# Mutating a minibinder against a YheU family protein

The starting design was a 94-residue minibinder, modelled with its helices and a long loop lying against a YheU family protein from Saccharospirillum. All structures here were predicted, and every binding outcome was computed from them rather than measured.

Target sequence: MIIPFERLERETLEQVIREWLMRQGEDWGVEEGSLESAIERARQALSDGRLVLYWDATEENLTLADPRTVPSDDEQESYE

Starting design: QSILRRFRPFNKAFRGLDDIILAKIARNLIALVEPRLRRPGRRRLSPGERRDLRSFLRFIRRILRRGVARSNNPEARRQLRRMIRKIERLLRRL

Co-folded model of the target and the binder:
């Protein structure tokens, strides 16, 4: 399920991104400035459509994913 | 391999958030879902979409219940409980 990230408050979205980045266990060059830069890059990728905020019901996980790797509009775009 | 295993358990990802932030996340996401459930008797949602929504709402409810249990602020607890009741009403319609 794709969650429309633009419906979240900016501060809330940034906190979700921060938690996701920390949970990856990846070495993002974890200086303080590097983490904030990674948050900004993820937010920009969401705005550019290069990432989507995705709820995986099977794994019960919220993640940032490549839109090409998740179910398309005919499966998940609208709840209506 | 599942890239999503790194998020298990997902509730740990929100463990460091205060009760006010948890309430804001839940409020925004419920507001997104609630209008799409206005006509539950019609086939507006696929079985897969309903399953995903139930799973998502149960996840948010779990986070909010944890927030109620951890909060020392009566106003925050009241807001979280109000949202839990809203989620429970939505789940009955799914």
């Amino acid at each position: 399920m794709i969650i429309p990230f633009e419906r979240l408050e900016r501060e809330t979205l940034e906190q979700v991104i921060r938690e996701w980045l920390m949970r990856q266990g990846e070495d993002w060059g974890v200086e303080e400035g590097s983490l904030e830069s990674a948050i900004e890059r993820a937010r920009q990728a969401l705005s550019d459509g290069r990432l989507v905020l995705y709820w995986d019901a099977t794994e019960e996980n919220l993640t940032l994913a490549d839109p090409r790797t998740v179910p398309s509009d005919d499966e998940q775009e609208s709840y209506e | 391999q599942s890239i999503l295993r790194r998020f298990r358990p997902f509730n740990k990802a929100f463990r460091g958030l205060d009760d006010i932030i948890l309430a804001k996340i839940a409020r925004n996401l419920i507001a997104l879902v609630e209008p799409r459930l206005r006509r539950p008797g019609r086939r507006r949602l696929s079985p897969g979409e309903r399953r995903d929504l139930r799973s998502f709402l149960r996840f948010i409810r779990r986070i909010l219940r944890r927030g109620v249990a951890r909060s020392n602020n009566p106003e925050a607890r009241r807001q979280l409980r109000r949202m839990i009741r809203k989620i429970e009403r939505l789940l009955r319609r799914l």

Binder Phe7, in helix 1, rested on target Trp20, Arg23 and Gln24. In the following loop, Phe10 and Phe14 touched target Leu62. Helix 2 ran past target Gln15, Thr12, Leu8, Arg7 and Pro4, while helix 3 set Phe56 against target Met1, Ile3 and Trp55.

Each step mutated the parent sequence, meaning the best binder up to that point, and was compared with it.

## Step 1: R6D + F10M + R44Q + F56H

Variant R6D + F10M + R44Q + F56H had lower predicted affinity than the parent sequence. Neither binder arginine had held a steady contact, whereas Phe10 had touched target Leu62 and Phe56 had covered target Met1, Ile3 and Trp55. Losing these phenyl rings may have weakened hydrophobic packing, but the variant could not be placed reliably and no mutation was isolated.

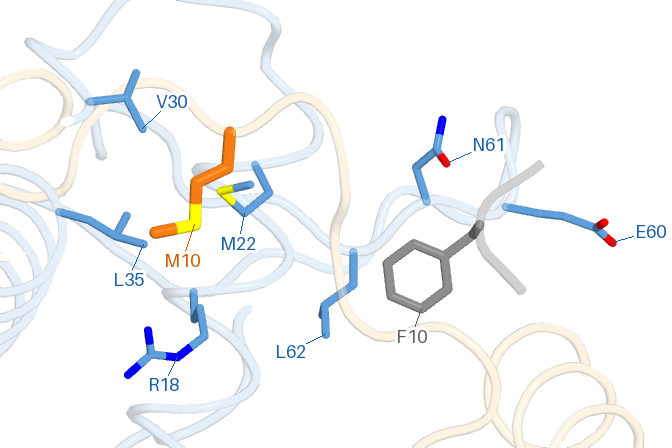
F10M overlaid on the parent's pose near target Glu60, Asn61 and Leu62, with the old side chain gray, the new one orange and target residues blue. Throughout, dashed lines are the polar contacts of just the one model drawn; the text follows the consensus of the predictions, so the two can differ.

## Step 2: R44F + L45R + E49F + D52E

The predicted effect of R44F + L45R + E49F + D52E was that binding became neither stronger nor weaker. In a shifted pose, binder Phe44 reached target Tyr79 and Phe49 reached target Met1, while Arg45 found no steady partner. Binder Glu52 hydrogen-bonded to the target's Met1 backbone but gave up Asp52's contacts with target Trp55, Ala57 and Gln76. Gains and losses may have cancelled, and the parent sequence stayed.

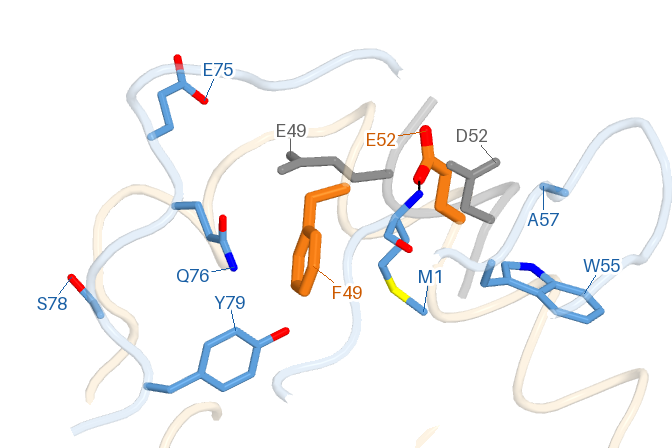
D52E and E49F with target Met1, Trp55, Ala57, Gln76 and Tyr79.

## Step 3: A13Q

Relative to the parent sequence, A13Q left the predicted association with the target about the same. Binder Ala13, in the loop, had no steady contact. Glutamine offers more reach and a hydrogen-bonding amide, but the modelled pose was too uncertain to show whether either was used. The mutation was not kept.

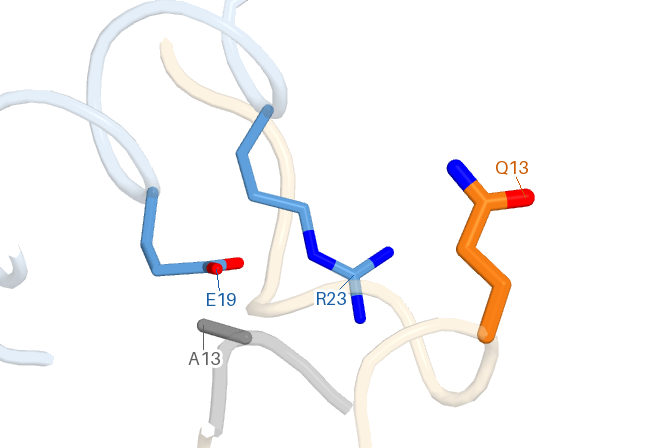
A13Q overlaid on the parent's pose beside target Glu19 and Arg23.

## Step 4: F7W + N28Y

Introduced into the binder, F7W + N28Y compromised predicted affinity. Binder Phe7 had lain against target Trp20, Arg23 and Gln24, and Asn28 in helix 2 against target Leu8. Both replacements were bulkier and may have crowded the interface, though no dependable pose emerged to confirm this.

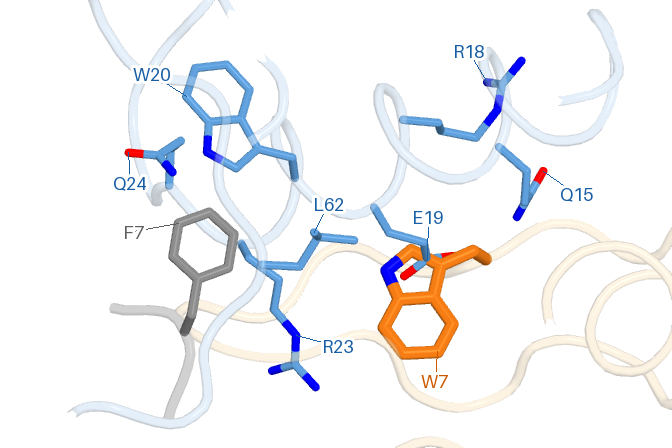
F7W overlaid on the parent's pose near target Trp20, Arg23 and Gln24.

## Step 5: L17V + K24F + L53E + F56Y

The prediction for L17V + K24F + L53E + F56Y marked affinity as down. Binder Leu17 had touched target Gln15, and Lys24 had only grazed the target. In helix 3, Leu53 and Phe56 had both leaned on target Met1. A carboxylate and a hydroxyl plausibly suited that nonpolar patch poorly, but the pose was unresolved and any of the four mutations could have contributed.

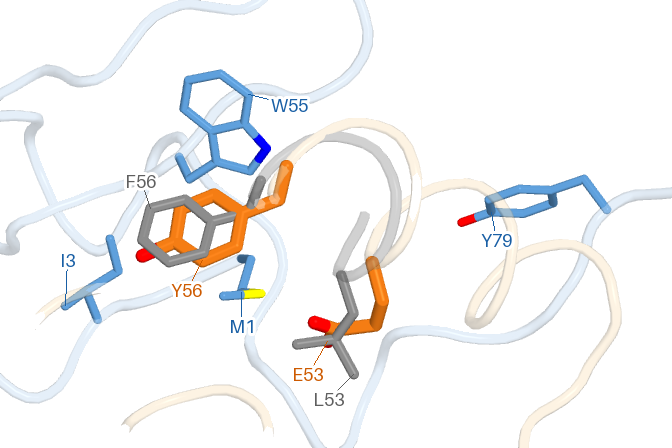
F56Y and L53E with target Met1, Ile3, Trp55 and Tyr79.

## Step 6: N28E + L45V

Variant N28E + L45V had higher predicted affinity than the parent sequence. Where binder Asn28 had simply touched target Leu8, Glu28 lay against target Glu9 and Thr12, hydrogen-bonding to Thr12 and to the Glu9 backbone. These bonds may have outweighed the nearby negative charge of Glu9.

The pose shifted, adding hydrogen bonds from the binder's Phe14 backbone to target Glu19 and from binder Ser55 to target Trp55. Binder position 45 had no steady contact before or after, so N28E seemed the likelier cause, though it was not tested alone. Both mutations were carried forward.

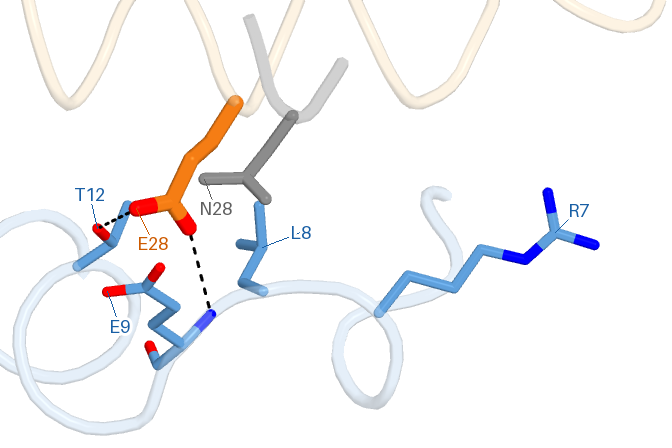
N28E with target Arg7, Leu8, Glu9 and Thr12.

## Step 7: P9V + F10H

The predicted effect of P9V + F10H was weaker binding. Binder Pro9 had brushed target Arg23, and Phe10 had rested on target Asn61 and Leu62; neither replacement held a steady contact. The binder moved, losing its Phe14 backbone bond to target Glu19 and its Lys24 salt bridge to target Glu9, despite making other contacts along helix 2. Removing a rigid proline and a hydrophobic ring may have unseated the loop.

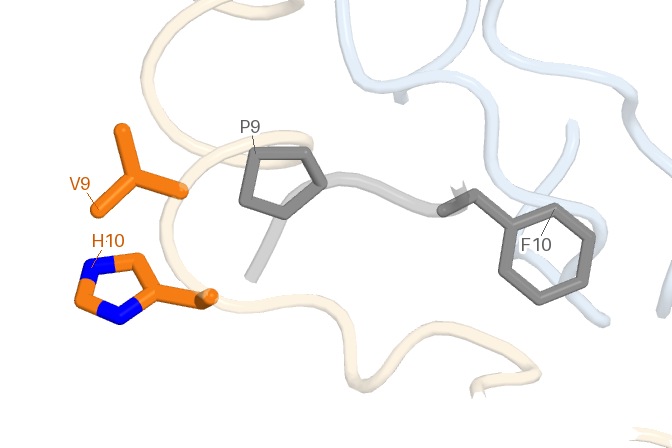
F10H and P9V, with the old binder overlaid on the new pose and no target residue near enough to draw.

## Step 8: F10K

Relative to the parent sequence, F10K weakened the predicted association. Binder Lys10 left target Asn61 and Leu62 for target Asp27. As the pose changed, new hydrophobic contacts formed, but binder Ile25 came off target Thr12, Leu29 came off target Leu8, and the backbone bond to target Glu19 broke. This single mutation suggested that a flexible, charged side chain could not anchor the loop as the phenyl ring had.

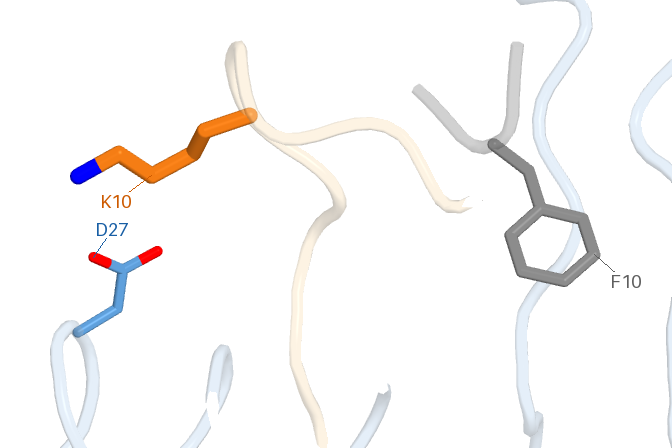
F10K near target Asp27, with the old binder overlaid on the new pose.

## Step 9: A13V

Introduced into the binder, A13V reduced predicted affinity. Binder Ala13 had skimmed target Glu19 and Arg23. Val13 sat more firmly on Glu19, but the pose shifted and the hydrogen bonds from binder Phe14 and Ser55 were lost. A branched, nonpolar side chain may have fitted awkwardly beside these charged residues.

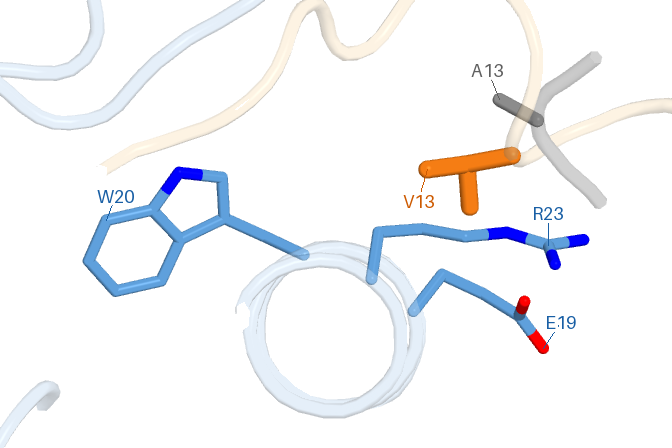
A13V with target Glu19, Trp20 and Arg23.

## Step 10: L4Q + F56Y

Computed affinity went down with L4Q + F56Y. Binder Leu4 had no steady target contact, while Phe56 had covered target Met1, Ile3 and Trp55. The variant's placement was uncertain. Tyrosine's hydroxyl may have been unwelcome on this hydrophobic patch, as in step 5, although L4Q could also have disturbed helix 1.

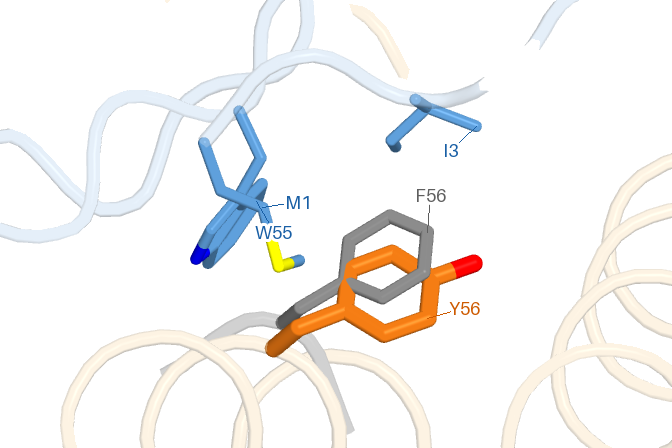
F56Y with target Met1, Ile3 and Trp55.

## Step 11: E49D

Variant E49D had lower predicted affinity than the parent sequence. Binder Glu49, in helix 3, had no steady partner, whereas Asp49 lay near the like charge of target Asp73. The pose shifted, and the distant binder loop lost contacts with target Asn61, Leu62 and Glu19. Charge repulsion, or aspartate's poorer fit in a helix, could explain the result.

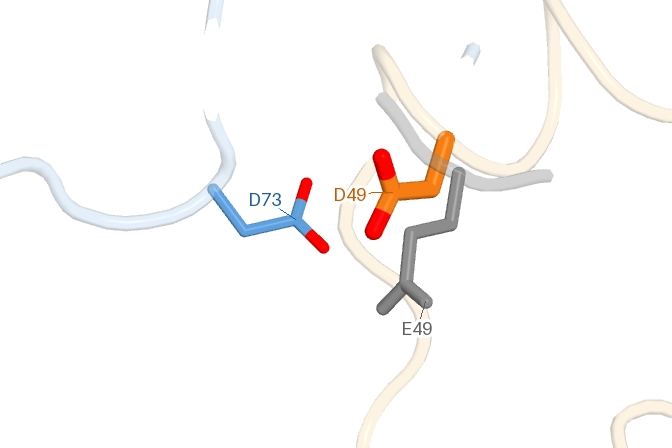
E49D beside target Asp73.

## Step 12: I3Y + F10L + I25H + L32E

With I3Y + F10L + I25H + L32E, binding was predicted to become much weaker. All four binder residues had made contact: Ile3 with target Trp28, Phe10 with Asn61 and Leu62, Ile25 with Thr12 and Gln15, and Leu32 with Arg7 and Leu8. No reliable pose was found. Making helix 2's contact face polar probably cost packing, but the effects could not be separated.

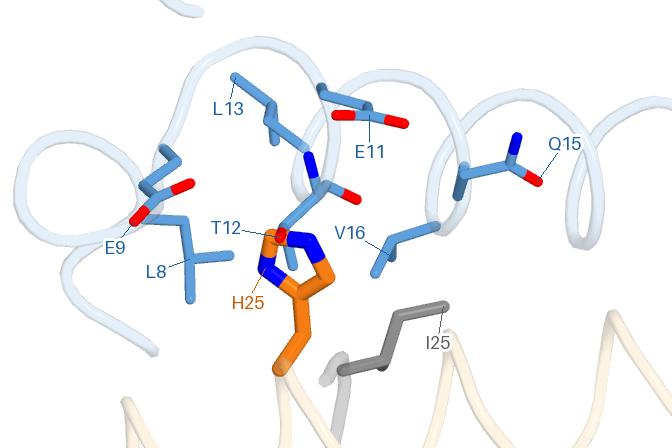
I25H overlaid on the parent's pose near target Leu8, Thr12, Gln15 and Val16.

## Step 13: F10I + F14Y

Relative to the parent sequence, F10I + F14Y weakened the predicted association. Binder Ile10 moved from target Asn61 and Leu62 to Asp27. Binder Tyr14 met target Met22 and Arg23, giving up Phe14's packing and backbone bond with target Glu19. The salt bridge from binder Lys24 to target Glu9 also broke. Hydrophobicity alone seemed insufficient to hold the loop, though either mutation could have displaced it.

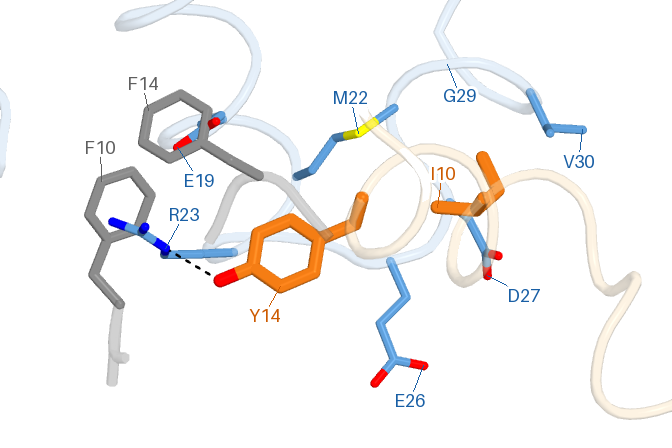
F10I and F14Y near target Glu19, Met22, Arg23 and Asp27, with the old binder overlaid on the new pose.

## Step 14: F7N + E28W + S55M + F56M

Introduced into the binder, F7N + E28W + S55M + F56M severely compromised predicted affinity. Binder Phe7 had been only marginally in contact. The other mutations removed the side chains that had bonded to target Glu9 and Thr12 (Glu28), bonded to target Trp55 (Ser55), and covered the Met1 patch (Phe56). These combined losses probably mattered, but the model gave no trustworthy pose.

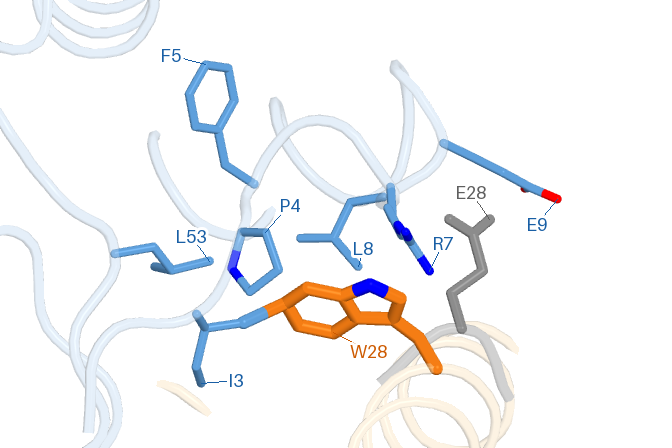
E28W with target Pro4, Arg7, Leu8 and Glu9.

## Step 15: I21S

The prediction for I21S put affinity sharply up. Binder Ile21, in helix 2, had pressed on target Gln15, whereas Ser21 made no steady contact. Binder Phe10 also lost touch with target Asn61, and Leu29 with target Leu8. The contacts did not explain the gain; a small polar residue may simply have fitted better near Gln15. I21S joined N28E + L45V in the parent sequence.

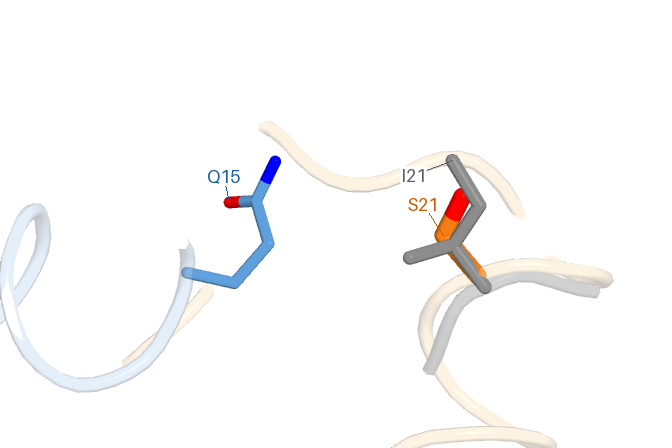
I21S beside target Gln15.

## Step 16: L17F + E49K

Variant L17F + E49K had far lower predicted affinity than the parent sequence. Binder Lys49 formed a salt bridge with target Asp73, where Glu49 had lacked a partner. Binder Phe17 kept Leu17's contact with target Gln15 and extended to Glu19, but the pose shifted and binder Phe14 lost its backbone bond to Glu19. The larger ring may have crowded the loop, outweighing any benefit from the salt bridge.

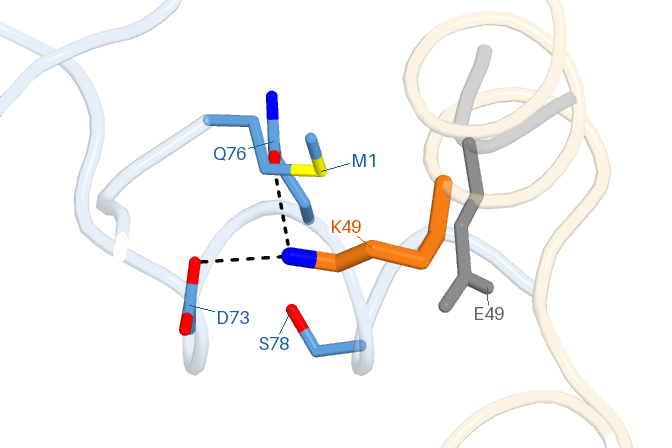
E49K with target Met1, Asp73, Gln76 and Ser78.

## Step 17: F7A + A13Q + L32I + E49K

The predicted effect of F7A + A13Q + L32I + E49K was stronger binding. Where binder Ala13 had just brushed target Glu19, Gln13 lay against target Glu19, Arg23, Asn61 and Leu62 and hydrogen-bonded to the Leu62 backbone. Binder Ile32 retained Leu32's contacts with target Arg7 and Leu8 and added Ile3 and Pro4, while binder Arg36 gained a bond to the target's Ile2 backbone.

Binder position 7 had no steady contact before or after, and Lys49 only grazed target Met1 and Asp73. Gln13 and Ile32 were plausible contributors, but neither was isolated here, and A13Q alone had made little difference in the starting design. All four mutations were kept.

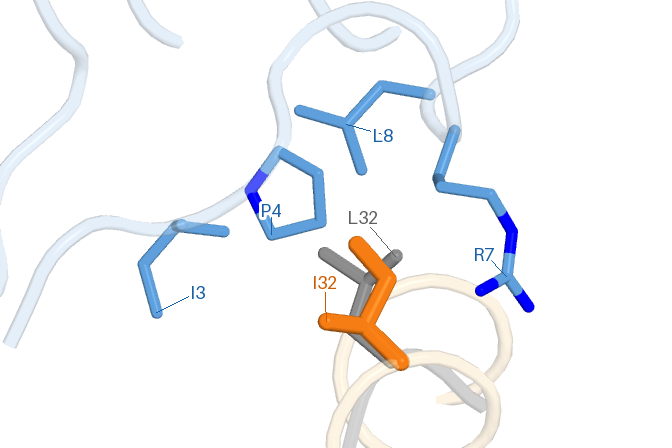
L32I with target Ile3, Pro4, Arg7 and Leu8.

## The final design

The best design carried F7A + A13Q + I21S + N28E + L32I + L45V + E49K. Its predicted binding was far stronger than the starting design's, and its interface was modelled with confidence.

Final sequence: QSILRRARPFNKQFRGLDDISLAKIARELIAIVEPRLRRPGRRRVSPGKRRDLRSFLRFIRRILRRGVARSNNPEARRQLRRMIRKIERLLRRL

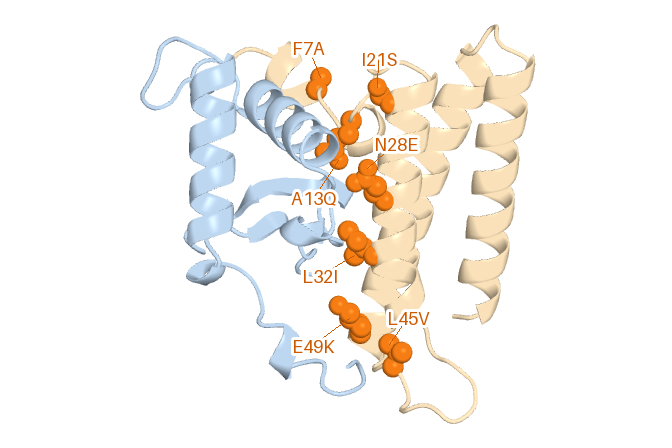
The final complex, with the target pale blue, the binder pale orange and side chains that differ from the start as orange spheres.

## What this target wants

The predictions favored hydrophobic cover for target Met1, Ile3 and Trp55, supplied by binder Leu53, Phe56 and Phe59, with Ser55 hydrogen-bonding to Trp55. Every variant replacing Phe56 fared worse, though each carried other mutations.

Along helix 2, they favored aliphatic side chains at binder positions 25 and 32, against target Thr12 and the stretch from Ile3 to Leu8. Binder Lys24 and Glu28 provided polar partners for target Glu9 and Thr12. The clearest predicted gain from a single mutation came from small, polar serine at binder position 21.

In the binder loop, the predictions favored phenylalanine at positions 10 and 14, finally resting on target Glu60 and Asn61 and on Val16 and Glu19, respectively. Gln13 suited the final combination, reaching the target's Leu62 backbone.

They disfavored lysine at binder position 10, valine at 13 and aspartate at 49 and, less certainly, large aromatics at 17 or 28. An added contact, even a salt bridge, often brought no predicted gain when the binder shifted and lost contacts elsewhere.